Target, a DUF4160 domain-containing protein from Bacteroidota (possibly a single domain of it): MPKLAIYKTLVFFLYAYDLSERMHVHVSNTKSRKGKSAKIWLDTLEVFEQGSLTSKEINTEVKLLEKYGPQIAKRITEFATEGKINVLHLS

Starting binder, a 112-residue nanobody (VHH): EVQLVESGGGLVQAGGSLRLSCVASGITLSDYALAWYRQPPGNERDWVATIVAEITSYADSVKGRFTVSRDNAKNTLYLQMNSLEPEDTATYYCWDFFTGIWGQGTLVTVSS

Co-folded model of the target and the binder:
């Protein structure tokens, strides 16, 4: 799975087949033992699957997407056109 | 400054067709992730279609009737709308994921 961005233990990523759907990102926490990723629409920033992330983690992810969403969308487009990603390290 | 300008809206009878255009200025559309949205009167904005590179996706309500495309030479995004229904009545907006810019919208009214 291509990683798009990283913030601490939170990883933003997609699968290639996600490119055929309304643009969204998956978010997982690398500290979760077997957690399911959250899914967030990139246009509205609506969380449509919370997965196993806490409400606090979801709020953090949404705030990061408000600020860095355009840069994450750029990585998605680069993956779609070139098949490669330069991972964005958020702070 | 970056601007997106939609056009091609109008009044059309059910079963008819329209082609909407979104012309970009201040940016080049060839490398962008772009989408069409619509806002029916008195309702929230709904996603219609997205194009990323050559990959397109559609809301279920418009699949098979609408086609999104891009003409890089004209720096223009298109939405071809066929078999229009009264429920397609809305203001249609284009959206650029890179800049977060919306266009001003173009009104489509489908009469029965």
């Amino acid at each position: 799975m291509p990683k798009l961005a990283i913030y601490k233990t939170l990883v933003f990523f997609l699968y290639a087949y996600d490119l055929s759907e309304r643009m969204h990102v998956h978010v997982s926490n690398t500290k979760s033992r077997k957690g399911k990723s959250a899914k967030i629409w990139l246009d509205t920033l609506e969380v449509f699957e919370q997965g196993s992330l806490t409400s606090k983690e979801i709020n953090t992810e949404v705030k990061l997407l408000e600020k860095y969403g355009p840069q994450i969308a750029k990585r998605i487009t680069e993956f779609a056109t070139e098949g490669k990603i330069n991972v964005l390290h958020l702070s | 400054e970056v601007q997106l300008v939609e056009s091609g809206g109008g009044l059309v009878q059910a079963g008819g067709s329209l082609r909407l255009s979104c012309v970009a200025s201040g940016i080049t559309l060839s490398d962008y992730a772009l989408a069409w949205y619509r806002q029916p009167p008195g309702n929230e904005r709904d996603w219609v279609a997205t194009i990323v590179a050559e990959i397109t996706s559609y809301a279920d309500s418009v699949k098979g009737r609408f086609t999104v495309s891009r003409d890089n030479a004209k720096n223009t995004l298109y939405l071809q709308m066929n078999s229009l229904e009264p429920e397609d009545t809305a203001t249609y907006y284009c959206w650029d994921f890179f800049t977060g810019i919306w266009g001003q919208g173009t009104l489509v009214t489908v009469s029965s």

The site on the target combines helical residues, including Leu19, Ser20 and the stretch from Leu65 to Thr81, with loop residues Glu21, Arg22, Met23, Leu42 and Asp43. Nanobody numbering is sequential along the chain. All structures and binding effects described here are computed rather than measured.

In the starting complex, CDR1 residue Ala33 rests on target Met23. In CDR2, Val52 meets target Thr77, Ala53 meets Ala80 and Thr81, Ile55 meets Leu19, and Ser57 lies against Ser20 and Glu21, hydrogen bonding to the Glu21 backbone. In CDR3, Phe97 covers target Met23, Leu42 and Asp43, and Phe98 covers Ala73, Lys74 and Thr77. From the framework, Tyr37 hydrogen bonds to target Asp43 and Trp47 leans on Arg22. Each nanobody mutant is made from, and compared with, the best design so far, called the parent.

For Val52Ile with Gly100Phe, predicted binding is improved relative to the parent. Ile52 keeps valine's contact with target Thr77 and also reaches Met23, Ile76 and Ala80. Phe100 lies on target Leu42, Gly69 and Pro70, where glycine makes no lasting contact. Both plausibly bury more nonpolar surface, although Ala33 loses target Met23 and Ala53 loses Thr81. This double mutant becomes the parent.

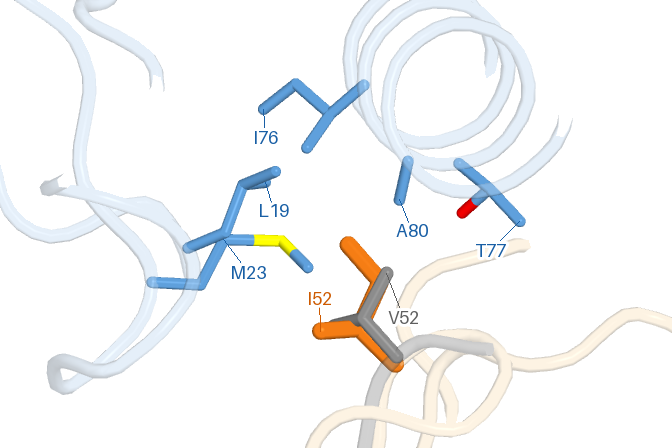
Val52Ile beside target Met23, Ile76, Thr77 and Ala80, with the old side chain gray, the new one orange and target residues blue. The close-ups each come from a single predicted structure, whose polar contacts are dashed; the text counts only contacts that most of the models share.

The Ile55Ala/Phe97Tyr mutant is expected to bind less avidly than the parent. Ala55 only grazes target Leu19, while Tyr97 keeps the same partners as phenylalanine. The cost could come from lost packing at 55 or from a hydroxyl poorly accommodated at 97.

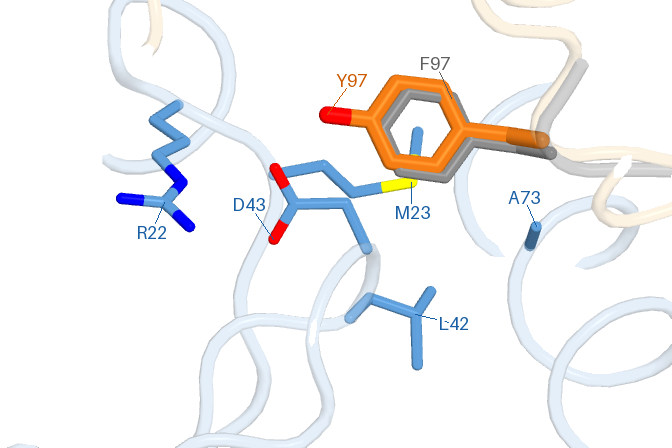
Phe97Tyr with target Met23, Leu42 and Asp43.

Calculations indicate that Ser57Arg with Phe98Tyr disfavors complex formation. The nanobody adopts a different pose, in which Arg57 leaves target Ser20 and Glu21 for a salt bridge with Glu66, and Tyr98 sits on target Asp43 instead of Ala73, Lys74 and Thr77. The new ion pair apparently does not repay the rearrangement.

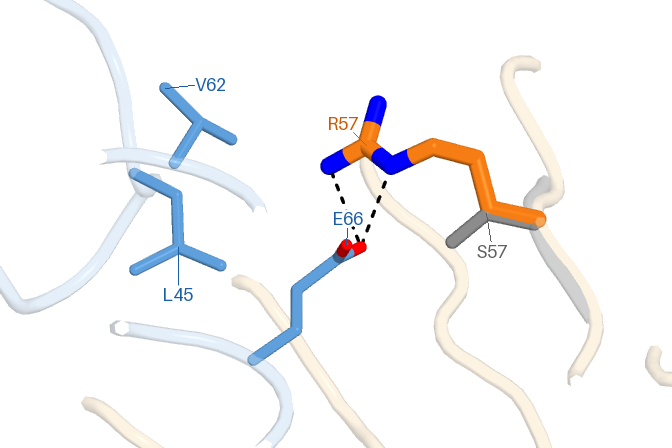
Ser57Arg near target Leu45, Val62 and Glu66, with the old binder laid onto the new pose.

With Ala33Ser and Ser57Asp, predicted binding is greatly weakened. No reliable pose emerges, so new contacts cannot be assigned. A carboxylate at 57 might be repelled by target Glu21, but the added hydroxyl at 33, near target Met23 and Thr77, could also contribute.

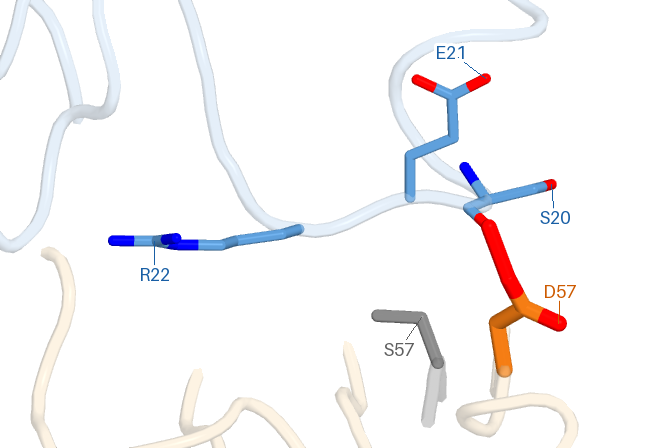
Ser57Asp with target Ser20, Glu21 and Arg22.

The Trp95Tyr/Phe98Val mutant is predicted to bind less avidly than the parent. Tyr95 gives up the tryptophan's contact with target Asp43, and Val98 only brushes Pro70 and Lys74. The Ser57 hydrogen bond and the contact of Phe100 with target Leu42 also disappear, and together these losses seem to outweigh contacts regained by Ala33 and Ala53.

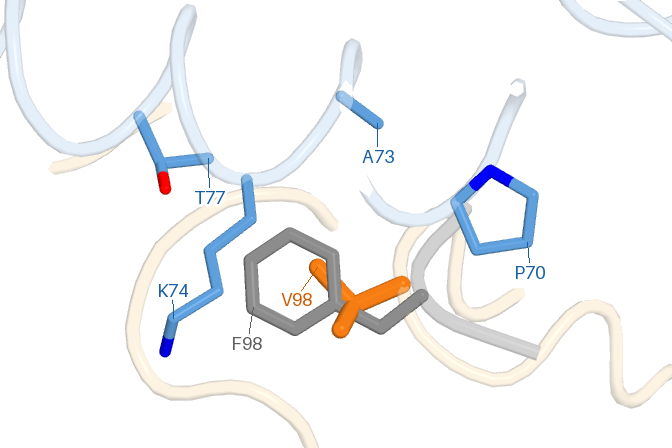
Phe98Val with target Pro70, Ala73, Lys74 and Thr77.

Calculations indicate that Ile52Tyr with Ile55Phe is roughly neutral toward complex formation. Tyr52 trades target Thr77 for Leu19, hydrogen bonding to its backbone, and Phe55 spreads over Leu19, Ser20 and Ala80. Meanwhile Ser57 loses its hydrogen bond and Ser20 contact, and Phe100 loses target Leu42. There appears to be room for rings here, without net gain, and the parent is retained.

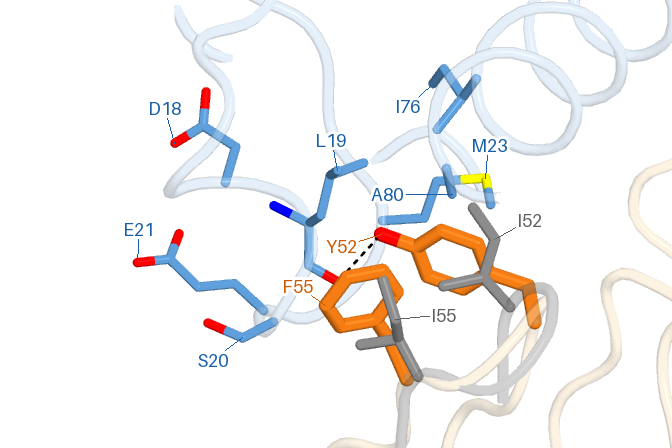
Ile52Tyr and Ile55Phe with target Leu19, Ser20, Met23, Ile76 and Ala80.

For Phe97Leu, predicted binding is weakened. Leucine keeps target Met23 and Leu42 but exchanges Asp43 for Ala73. Trp95 gains target Leu42, while Ser57 loses its hydrogen bond and Phe100 loses Pro70. This single change suggests that hydrophobicity alone is insufficient at 97, and that the flat ring fits better between the target's loops.

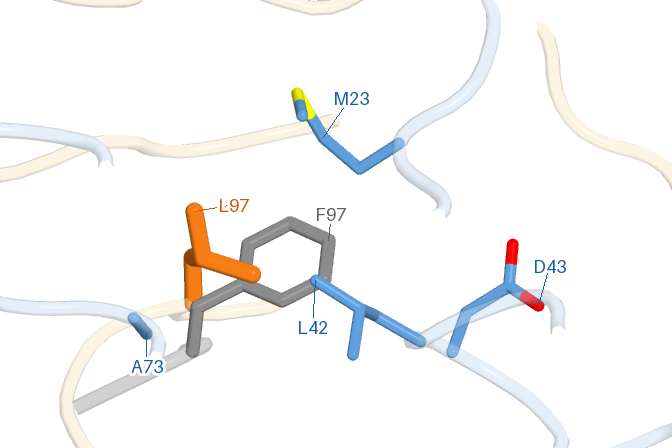
Phe97Leu with target Met23, Leu42, Asp43 and Ala73.

The Ser30Lys/Phe100Ala mutant is expected to bind about as well as the parent and is not carried forward. Neither residue at 30 engages the target, and Ala100 only grazes target Pro70. The contacts do not explain why removing the ring costs so little.

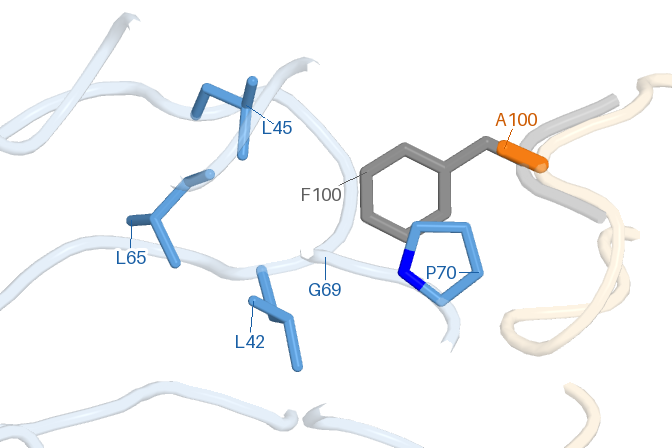
Phe100Ala with target Leu42, Gly69 and Pro70.

Calculations indicate that the reversion Phe100Gly disfavors complex formation. The contacts with target Leu42, Gly69 and Pro70 vanish, which supports a contribution from Phe100 in the parent. Since alanine is tolerated alongside Lys30, part of the penalty may reflect glycine's flexibility or its complete lack of a side chain.

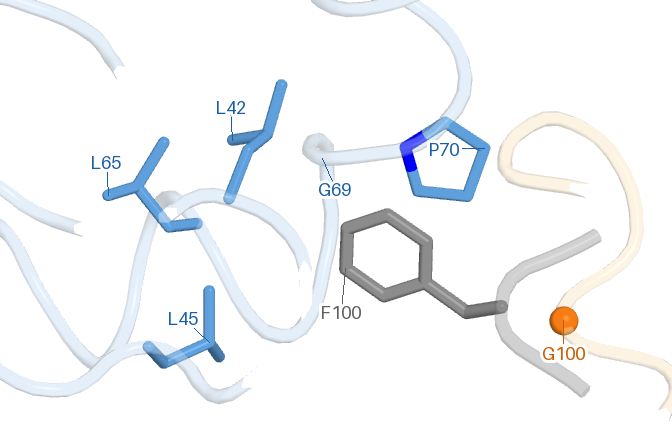
Phe100Gly with target Leu42, Gly69 and Pro70.

For Thr99Ser, predicted binding is essentially unchanged, and the parent stands. Both side chains sit at the fringe of target Pro70, so the threonine methyl probably matters little. The Ser57 hydrogen bond is lost here without evident cost.

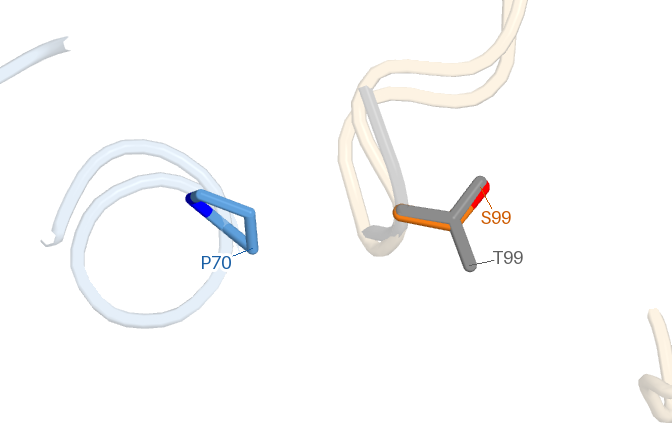
Thr99Ser beside target Pro70.

The Ala53Thr/Phe100Met mutant is expected to bind less avidly than the parent. Thr53 makes firmer contact with target Thr81 than alanine does, while Met100 keeps Gly69 and Pro70 but loses Leu42. Given the tolerance of Ala100, that loss is an incomplete explanation, and branching at 53 may be unfavorable.

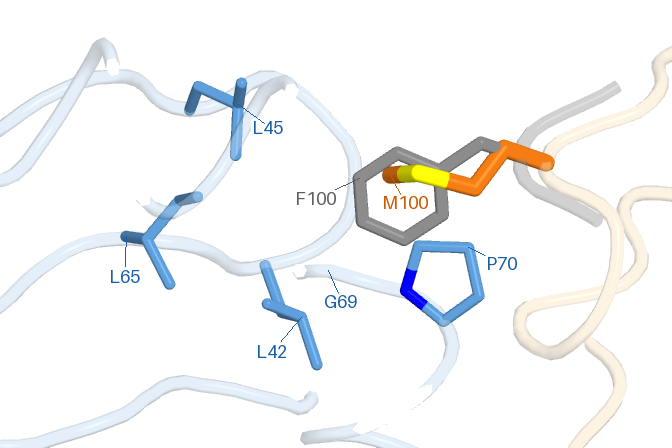
Phe100Met with target Leu42, Gly69 and Pro70.

Calculations indicate that Tyr32Leu disfavors complex formation. Neither side chain touches the target persistently, so the contacts offer no explanation. A ring at 32 may help to hold CDR1 in shape.

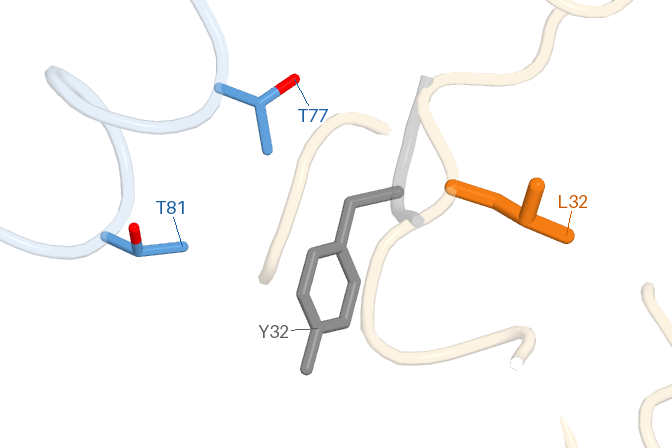
Tyr32Leu near target Thr77 and Thr81.

With Asp31Glu and Ile52Ala, predicted binding is weakened. Glu31, like aspartate, only skims target Thr77. Ala52 retains faint contact with target Met23, Thr77 and Ala80, and Phe98 loses its hold on the helix. Ala33, Ala53 and Ile55 gain contacts, but these seemingly do not replace a larger side chain at 52.

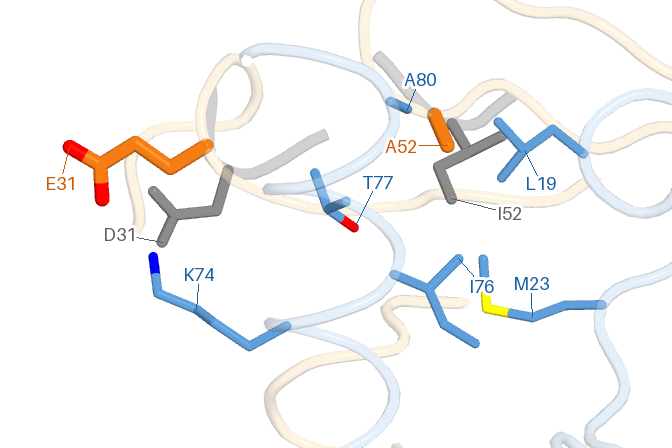
Ile52Ala and Asp31Glu with target Met23, Lys74, Ile76, Thr77 and Ala80.

The Ala53Ile/Ser57Arg mutant is predicted to bind far less avidly than the parent. The pose changes, Ile53 has no stable partner, and Arg57 again pairs with target Glu66. Arginine at 57 is common to both repositioned mutants and may drive the shift, although it is never tested alone.

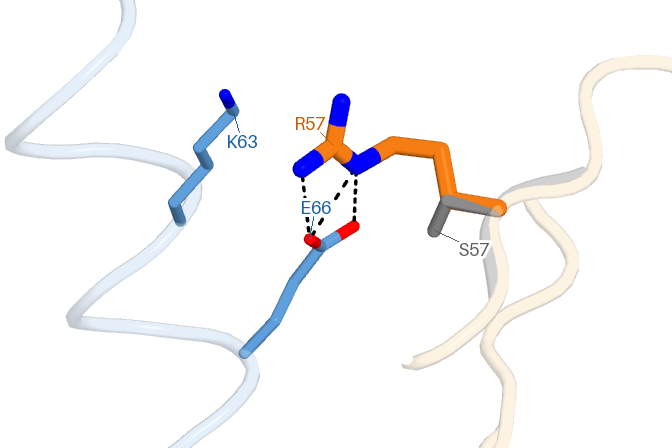
Ser57Arg near target Lys63 and Glu66, with the old binder laid onto the new pose.

Calculations indicate that Ile52His, Ile55Val and Phe100Tyr together are about neutral toward complex formation, so the parent is kept. His52 contacts target Leu19 and Met23 but leaves Ile76, Thr77 and Ala80, and Val55 moves from Leu19 to Ser20. His52 and Tyr100 hydrogen bond to the backbones of target Leu19 and Leu42, respectively, with Tyr100 still covering Gly69 and Pro70. These bonds may offset the reduced packing and the missing Ser57 hydrogen bond.

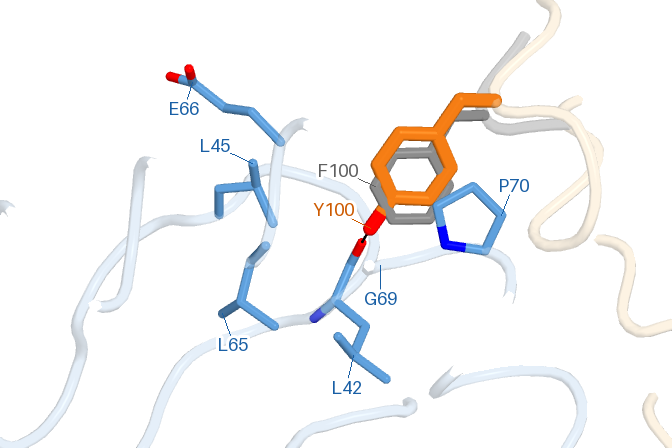
Phe100Tyr with target Leu42, Gly69 and Pro70.

For Ile55His, predicted binding is about the same, and isoleucine is retained. Histidine rests on target Leu19 as isoleucine does, suggesting that a polar ring can supply this contact too.

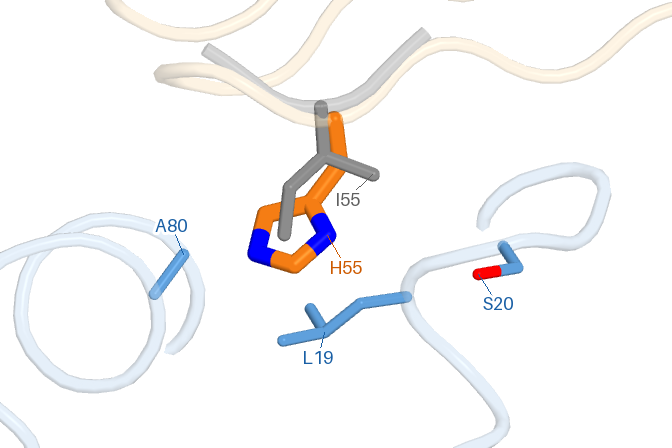
Ile55His with target Leu19, Ser20 and Ala80.

The Phe97Asn/Phe100Ser mutant is expected to bind less avidly than the parent. Asn97 abandons target Met23, Leu42 and Asp43 for Ala73, and Ser100 scarcely reaches Leu42. Ala33 and Thr50 replace Ile52 on target Met23, and the Asp31 backbone hydrogen bonds to Thr77, while Ser57 loses Glu21. Small polar residues probably leave the nonpolar patch poorly covered.

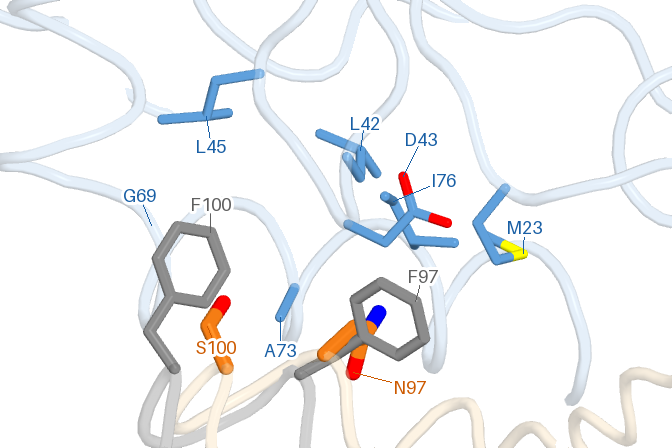
Phe97Asn and Phe100Ser with target Met23, Leu42, Asp43, Gly69 and Ala73.

Calculations indicate that Leu29Ile, Ser57Gly and Phe98Gln together favor complex formation, and this mutant becomes the parent. Residue 29 stays out of contact, Gly57 only brushes target Ser20, and Gln98 only brushes Pro70, while Asp31 gains target Thr81. The contacts do not account for the improvement, and no one mutation can be credited. The Ser57 hydrogen bond and the Phe98 ring are evidently dispensable in this combination.

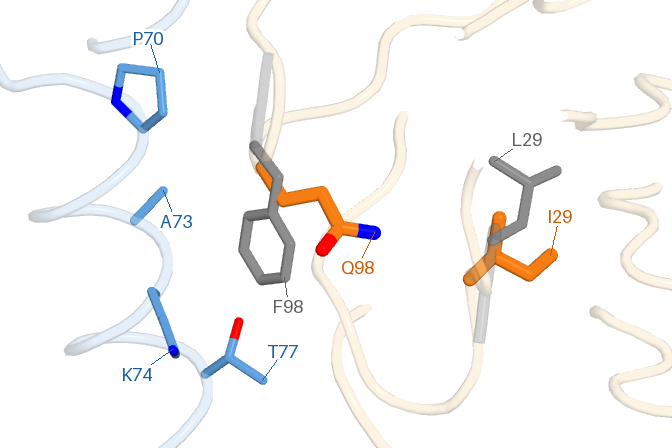
Phe98Gln and Leu29Ile with target Pro70, Ala73, Lys74 and Thr77.

For Tyr32His, predicted binding is improved, and the mutation is kept. In this parent Tyr32 lies against target Thr77, whereas His32 only grazes it. Gln98 now settles on target Ala73 and Lys74 and hydrogen bonds to Thr77, while Asp31 loses Thr81. The smaller ring may make room for the glutamine while preserving a loop shape that leucine does not.

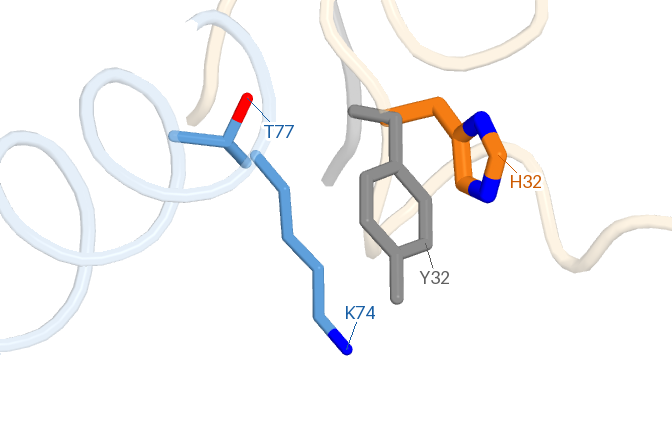
Tyr32His with target Lys74 and Thr77.

This mutant is the best design overall, with a confidently modelled interface and far better predicted binding than the start. It carries Leu29Ile, Tyr32His, Val52Ile, Ser57Gly, Phe98Gln and Gly100Phe.

Final binder: EVQLVESGGGLVQAGGSLRLSCVASGITISDHALAWYRQPPGNERDWVATIIAEITGYADSVKGRFTVSRDNAKNTLYLQMNSLEPEDTATYYCWDFQTFIWGQGTLVTVSS

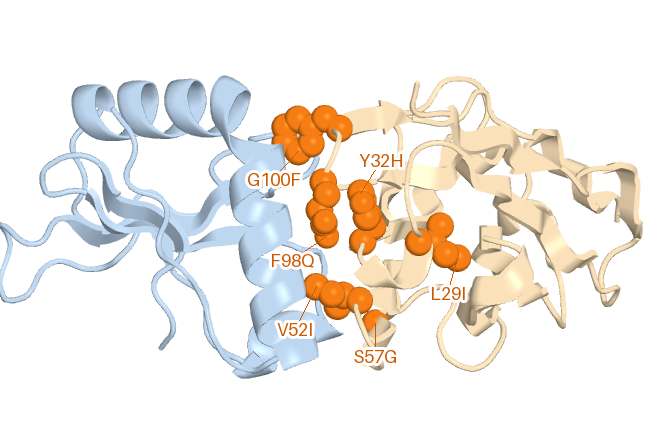
The final complex, with the target pale blue, the binder pale orange and side chains that differ from the start as orange spheres.

The predictions favor a binder that covers the target's nonpolar surface with Phe97 on Met23, Leu42 and Asp43, and with a sizeable residue at 52, here isoleucine on Met23, Thr77 and Ala80. Phe100 covers target Gly69 and Pro70, although tyrosine and alanine are tolerated in combination with other changes. Ala53 fits against target Ala80 and Thr81, and position 55 accepts several medium or large side chains near Leu19 and Ser20. Polar contacts complete the interface: Gln98, favored with His32 present, and the Ala33 backbone both hydrogen bond to target Thr77, and Tyr37 bonds to Asp43. Framework Trp47, never varied, rests on target Glu21 and Arg22.

The predictions also favor a small, uncharged residue at 57 and a ring at 32. They argue against leucine at 32 or 97 and glycine at 100. With less certainty, because the mutations come in pairs, they also argue against charge at 57, branching at 53, alanine at 52 or 55, and polar substitutes for Phe97.